A minibinder against the methyltransferase RsmD

The starting design is a 68-residue minibinder that lays two helices against RsmD, a 16S rRNA methyltransferase from Actinomycetota. All structures and binding effects here are computed predictions, not experimental findings.

Target: MRYIFAKFDSVRVLTGANKSRKLLSSVSEATRPTSSRVRKSIFDILWSRVGIDEKSVLDLFAGTGSLGIEALSRGASKAWFVDQSRSAIKVVKENLLRLGVDPMRYKVVTSTYNSFLDGYQGERFDIAFLDPPYAFTNWDGLLEKVPAAIMVCETGNPIQPPSGFEKLLERKYGTTVVTLVSGSSSGI

Starting design: DFDDLADYFRRVLENFRGDGGDPAEDVRLLIRALRRMGVSRRRIRAVVRHLAPHFSPDERAAARELLA

Modelled complex:
Amino acid sequence: MRYIFAKFDSVRVLTGANKSRKLLSSVSEATRPTSSRVRKSIFDILWSRVGIDEKSVLDLFAGTGSLGIEALSRGASKAWFVDQSRSAIKVVKENLLRLGVDPMRYKVVTSTYNSFLDGYQGERFDIAFLDPPYAFTNWDGLLEKVPAAIMVCETGNPIQPPSGFEKLLERKYGTTVVTLVSGSSSGI
Amino acid sequence: DFDDLADYFRRVLENFRGDGGDPAEDVRLLIRALRRMGVSRRRIRAVVRHLAPHFSPDERAAARELLA
Repeated sequence: MRYIFAKFDSVRVLTGANKSRKLLSSVSEATRPTSSRVRKSIFDILWSRVGIDEKSVLDLFAGTGSLGIEALSRGASKAWFVDQSRSAIKVVKENLLRLGVDPMRYKVVTSTYNSFLDGYQGERFDIAFLDPPYAFTNWDGLLEKVPAAIMVCETGNPIQPPSGFEKLLERKYGTTVVTLVSGSSSGI
Repeated sequence: DFDDLADYFRRVLENFRGDGGDPAEDVRLLIRALRRMGVSRRRIRAVVRHLAPHFSPDERAAARELLA
């Protein structure tokens, strides 16, 4: 399927089939967009540790969808975008449509993260992006429920994953901490 | 060409179905995106006419609103 579309406004796709395209973004201060620097670093880490090509991804607190869309641009096979905000999901849909992404490669869901996780019965994701609101504190509960092999956590402070999970790395970028967590003891 | 656009239009709307969104708004978003990408109103109308038997009244109204 052809994806020949289009121009965009405020957040750019950094690499892949959609390189240099801007994404629509929310102007609301309640939404915290991942900076280009942090996003580049996340994908450099994922490239070196996991790979993106042919992977399934979950963008569980999608916002503008920048993380899931970047993954698609870099060759992810499928991305799920979940956000409780209808306005955020409208932005995700607008971004996917403006980019001409094959509808077979994405799923968009308006839901709370709890409702989504409780109801999800599909295959385990290869990678989950977890960027909840800054006030979010129940990281143990979240990590235990997310059906993903690798979890990319964005926080204001370092986190300690619960027993049975492995912190693979931690990087600080100004006020943002990125932690890569192995989601299973399926180890080596 | 027509078949590719019709298939894309149908698959997008099917993909959005039941996602907690508004089907009529999804039609608007898709038509606006296609127009911004340079797809002519005439080509979109042809596709909408072909798919209309599967649209709700609200979805048809949304398409008419943008393609008049």

On the binder's first helix, Y8, R11, V12, N15 and F16 cover a patch around target L97, P103 and Y106, while D19 pairs backbones with target T110. The second helix follows the target helix bearing K90, K93 and R98. This design is our first incumbent.

We begin with Y to L at position 8, N to Q at 15, D to E at 19 and R to K at 36. The first three originals touch target P103, Y106 and K93, respectively; R36 sits near target R98. Versus the incumbent, the mutant is predicted to bind far worse. No reliable pose emerges, though longer side chains at 15 and 19 could misplace their polar groups.

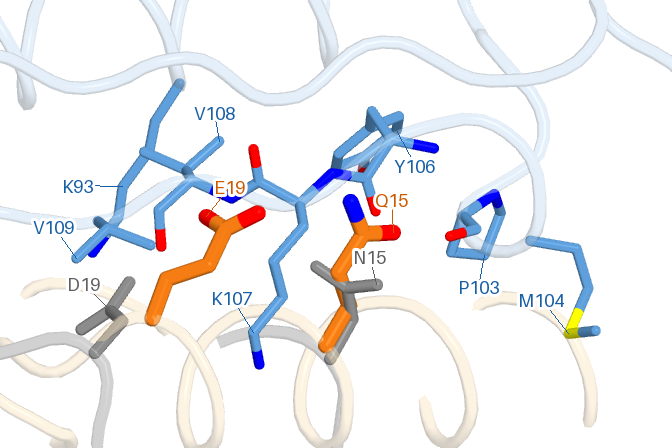
D to E at 19 and N to Q at 15 near target K93 and Y106, with old side chains gray, new ones orange and target residues blue. Each close-up shows one of several predicted models, with close polar atoms joined by dashes; a bond that most other predictions lack is treated as absent in the text.

Next come N to L at position 15, G to E at 21, D to F at 26 and L to M at 30. N15 hydrogen-bonds to the target backbone, G21 grazes target R86, D26 pairs with target K93 and L30 meets target L97. It would seem that affinity ends up much lower. The placement is uncertain, but phenylalanine cannot replace a salt bridge.

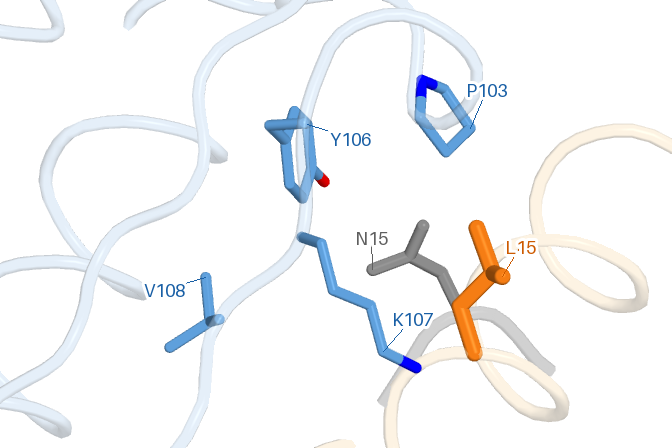
N to L at 15, beside target P103 and Y106.

Another mutant takes Y to F at position 8, R to F at 11 and L to F at 29. The first two rest on target P103, and L29 lies along target K90, K93 and E94. This likely makes a far looser binder. Without a dependable pose, crowding by the new rings is only a guess.

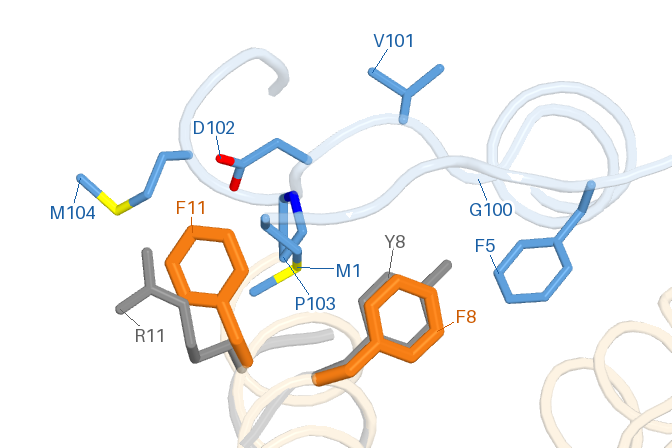
Y to F at 8 and R to F at 11, near target P103 and M104.

Now take R to V at position 17, E to F at 25, L to Y at 29 and M to V at 37, which respectively brush target K107, pair with K90, lie against K93 and touch R98. The predicted verdict is strongly unfavorable. The binder shifts, with F25 on target K93, Y29 reaching target Y106 and V37 on target I4 and F5. Binder Y8 loses target P103, suggesting that added bulk on one helix dislodges the other.

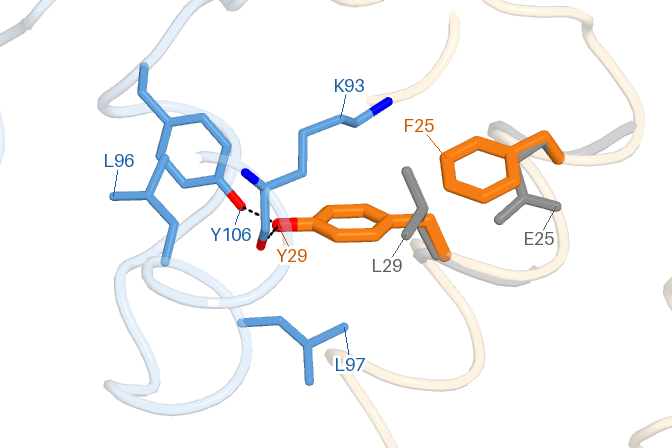
L to Y at 29 and E to F at 25, with target K93, L97 and Y106.

On the first helix we try Y to L at position 8, R to H at 11 and F to V at 16. Y8 and R11 cover target P103, while F16 nestles among target K93, L97 and Y106. Against the incumbent, modelled binding is far worse. No convincing arrangement appears; smaller side chains may leave this patch underfilled.

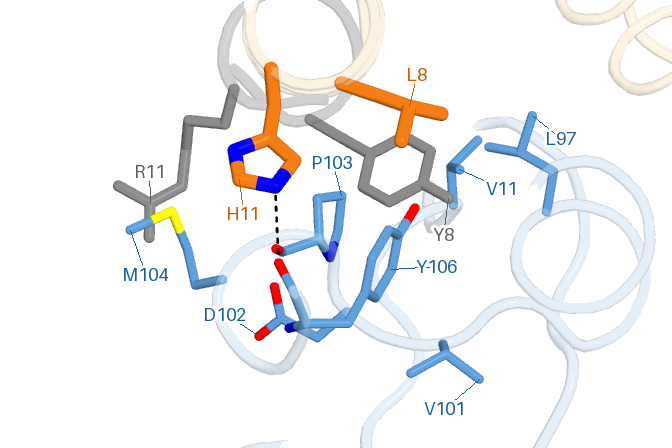
Y to L at 8 and R to H at 11, around target P103 and M104.

The next set is V to P at position 12, D to E at 19, D to S at 26 and R to A at 36. V12 touches target L97 and P103, both aspartates pair with target K93, and R36 neighbors target R98. Predicted affinity falls sharply. The pose is unresolved, but proline could well distort the first helix.

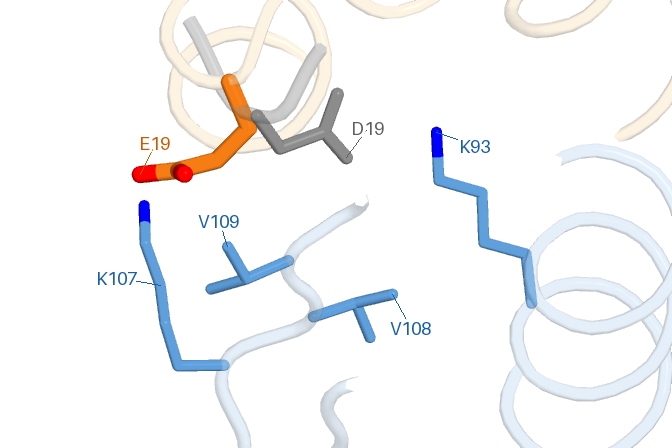
D to E at 19, near target K93 and V108.

Then come R to Q at position 11, L to F at 29 and L to Y at 30. R11 lies over target P103 and M104, and both leucines face the target helix. The result is likely a much looser binder. It finds no trustworthy seat, perhaps because aromatic rings fit poorly between the helices.

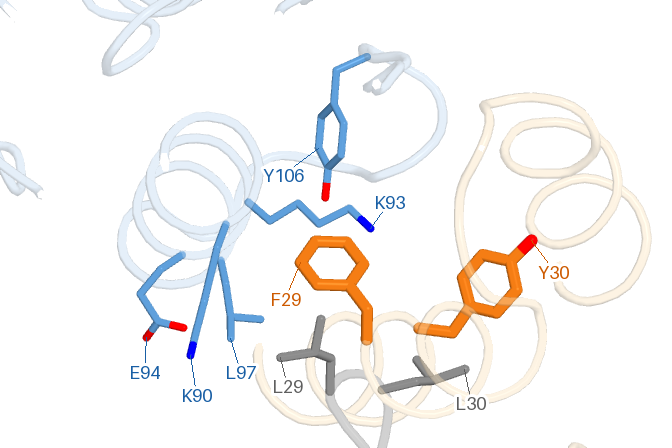
L to F at 29 and L to Y at 30, opposite target K93 and L97.

Consider Y to L at position 8, F to V at 16 and R to E at 17. The two rings cover target P103, L97 and Y106, while R17 only skims target K107. The computed verdict is heavily unfavorable. New contacts cannot be assigned, though lost aromatic packing is a plausible cause.

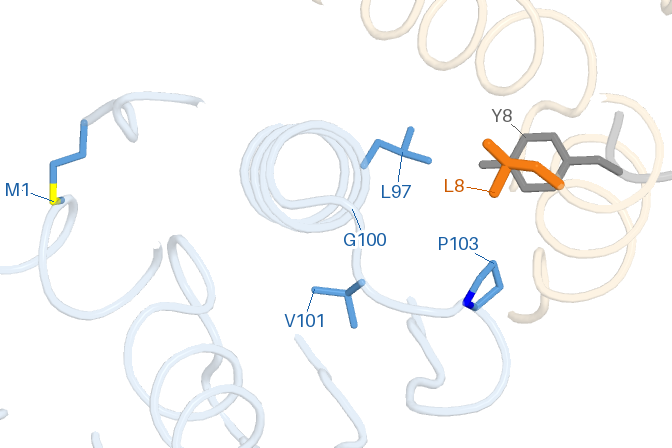
Y to L at 8, near target L97 and P103.

Next are R to I at position 11, V to G at 12, D to F at 19 and L to N at 29. The first pair contacts target P103, the second target K93. This mutant is expected to bind far worse than the incumbent. It has no settled pose; glycine may both remove packing and weaken the helix.

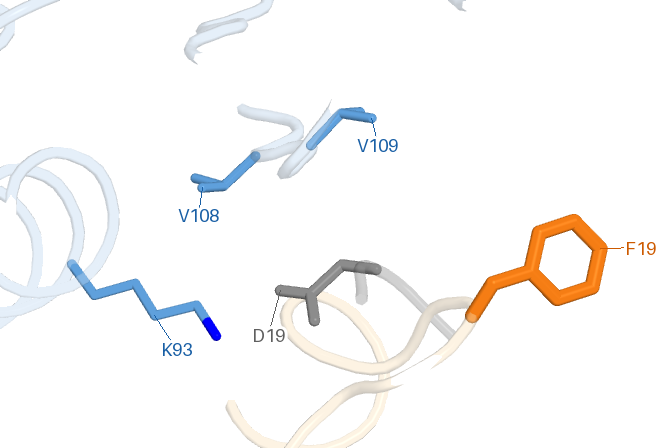
D to F at 19, beside target K93 and V108.

Another combines D to N at position 19, D to S at 26 and V to A at 39. Both acids engage target K93, while V39 has no regular partner. Affinity would seem to be much lower. The geometry is uncertain, but removing both charges around that lysine may be too much.

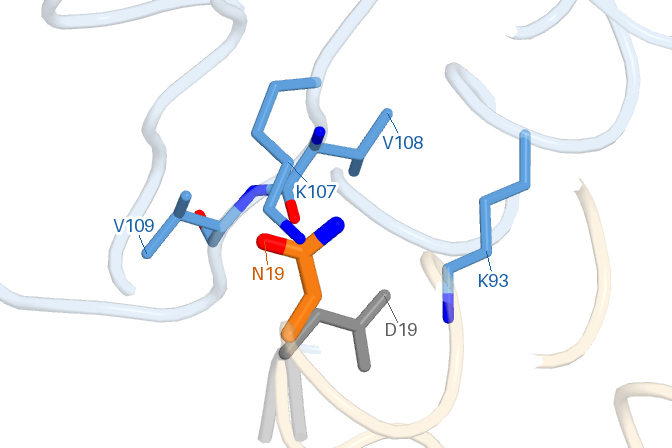
D to N at 19, with target K93 and K107.

Now come R to N at position 11, N to V at 15 and G to D at 21. R11 covers target P103 and M104, N15 bonds to the backbone of target P103 and Y106, and G21 grazes target R86. The binder is likely neither tighter nor looser, so the incumbent stays. In a shifted pose, N11 and V15 still touch target P103, and D21 forms a salt bridge with target R86. That may offset lost hydrogen bonds, including the one to target T110.

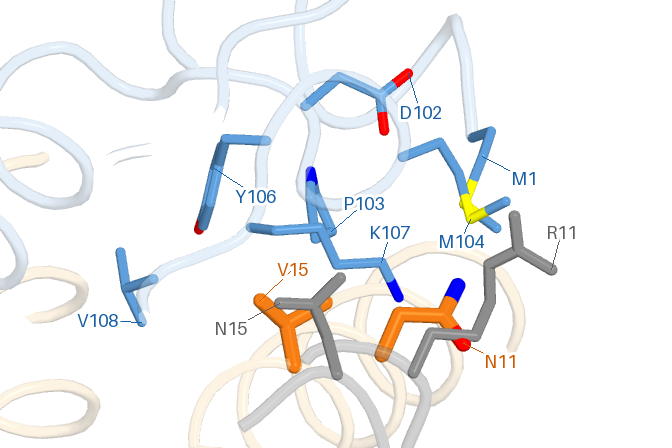
N to V at 15 and R to N at 11, near target P103 and Y106.

Take F to I at position 16, D to L at 19 and G to Y at 21. The originals surround target K93, contributing packing, a salt bridge and a glancing touch. The modelled verdict is strongly unfavorable. No clear pose survives, possibly because the lysine loses both a ring and a countercharge.

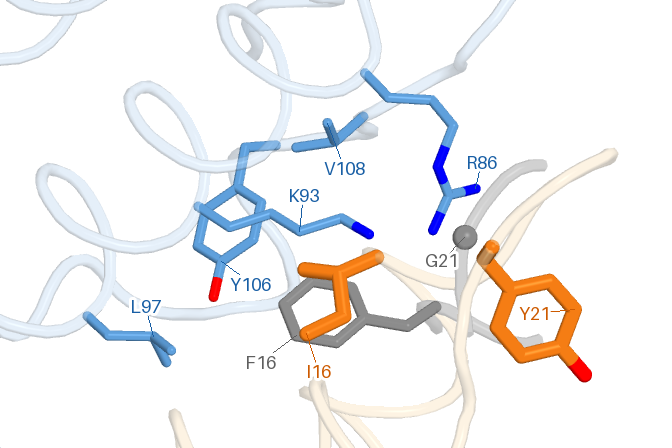
F to I at 16 and G to Y at 21, with target R86, K93 and Y106.

Next we have D to S at position 1, M to H at 37 and F to L at 55. Only M37 has a steady partner, target R98. Versus the incumbent, predicted binding is better, and all three mutations carry forward. H37 touches target V11 and hydrogen-bonds to the backbone of target L97 and R98. Satisfying that helix end plausibly explains the gain, although the histidine is not tested alone.

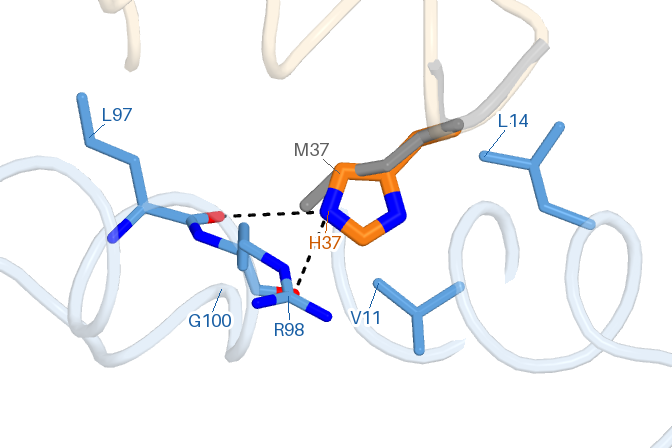
M to H at 37, beside target V11, L97 and R98.

On this new incumbent come Y to M at position 8, D to Y at 26 and H to R at 37, whose originals hold target P103, K93 and the L97 and R98 backbone, respectively. It would seem that affinity drops a long way. The binder moves: M8 meets target I4, F5 and P103, R37 turns to target Y3, and Y26 finds no lasting partner. Losing the salt bridge and the bonds to target T110 probably contributes.

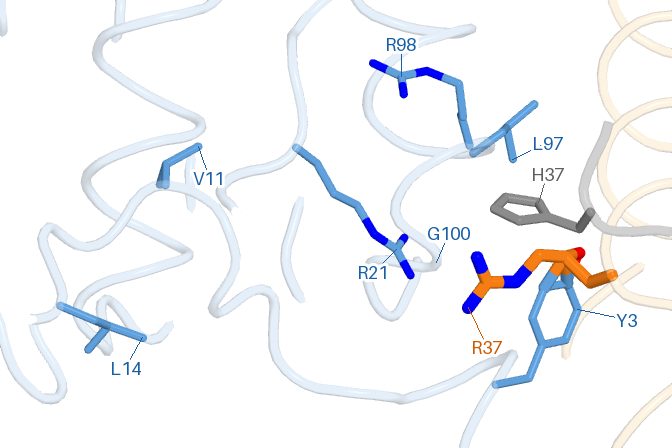
H to R at 37, with target Y3, L97 and R98.

Then we try Y to K at position 8, G to W at 21 and D to W at 22. Y8 sits on target P103; the loop residues just brush target R86. This likely gives a much looser binder. K8 meets target F8 and both tryptophans lean on target R86, but binder D19 loses its links to target K93 and T110. The bulkier loop may lever it away.

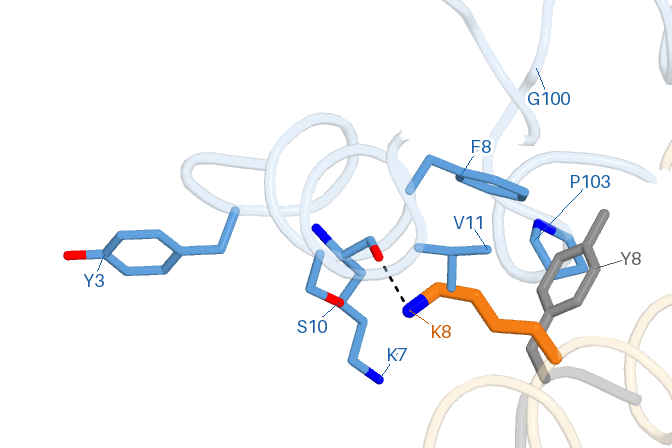
Y to K at 8, near target F8 and P103.

Another mutant brings D to A at position 4, N to V at 15, G to E at 18 and D to S at 19. D4 skims target Y3, N15 bonds to the target backbone, G18 is free, and D19 holds target K93 and T110. The predicted verdict is favorable, and this becomes the incumbent. V15 rests against target P103 and Y106, E18 pairs with target K107, and S19 hydrogen-bonds to target K93, touches V108 and retains T110. The gain may come from adding a salt bridge while preserving the backbone pairing, but no mutation is isolated.

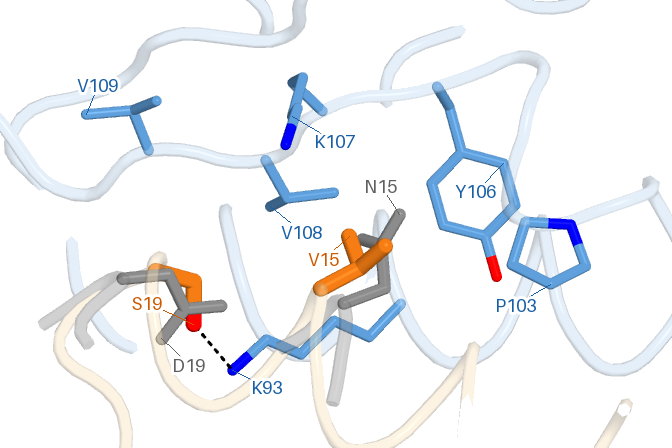
D to S at 19 and N to V at 15, with target K93, Y106 and V108.

From there we take A to D at position 4, V to Q at 12 and G to A at 21. Only V12 is firmly engaged, between target L97 and P103. Against the incumbent, computed binding is far worse. Q12 keeps target L97 and hydrogen-bonds to target Y106, but leaves P103 as the pose shifts. A longer, polar side chain probably suits this greasy spot poorly.

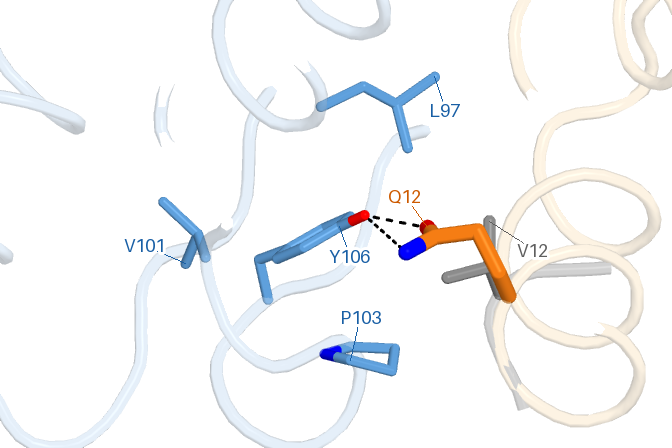
V to Q at 12, among target L97, P103 and Y106.

Now consider A to V at position 6, R to N at 11, R to T at 43 and A to G at 46. Only R11 makes steady contact, covering target P103 and M104 close to positively charged R2. Affinity would seem to stay about where it was, and the incumbent remains. N11 keeps only target P103, so reduced repulsion may balance reduced packing.

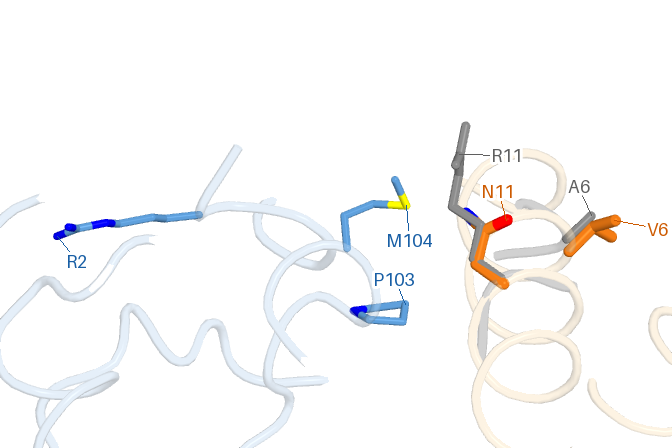
R to N at 11 and A to V at 6, with target R2, P103 and M104.

The best design carries S1, A4, V15, E18, S19, H37 and L55. Its interface is confidently modelled, and it is predicted to bind far better than the start.

Final design: SFDALADYFRRVLEVFRESGGDPAEDVRLLIRALRRHGVSRRRIRAVVRHLAPHLSPDERAAARELLA

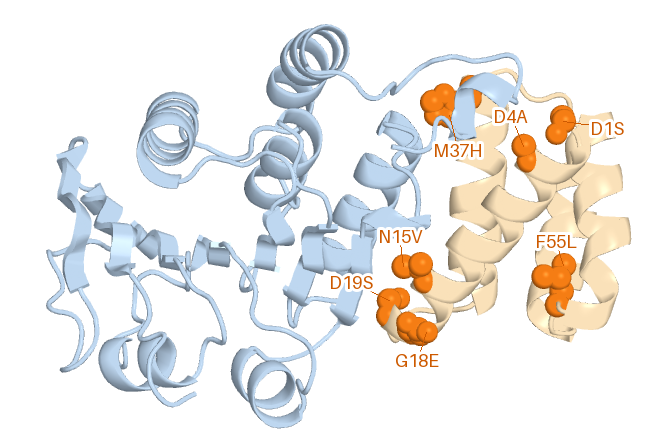
The final complex, with the target pale blue, the binder pale orange and side chains that differ from the start as orange spheres.

The predictions favor a hydrophobic center: binder Y8 against target I4, F5, F8 and P103, a compact V12 between target L97 and P103, F16 against target K93, L97 and Y106, and L29 along the target helix. Around it they favor acids at binder positions 7, 18, 25 and 26, facing target R2, K107, K90 and K93, respectively. They also favor a small polar residue at 19 that preserves backbone pairing with target T110, and histidine at 37 for the target's helix end. Binder position 11 accepts asparagine, and 15 accepts valine.

Because the mutations come in groups, the warnings are inferences. In the binder, avoid shrinking the rings at 8 and 16, putting proline, glycine or glutamine at 12, removing the acid at 26, or placing aromatic bulk at 21 and 29.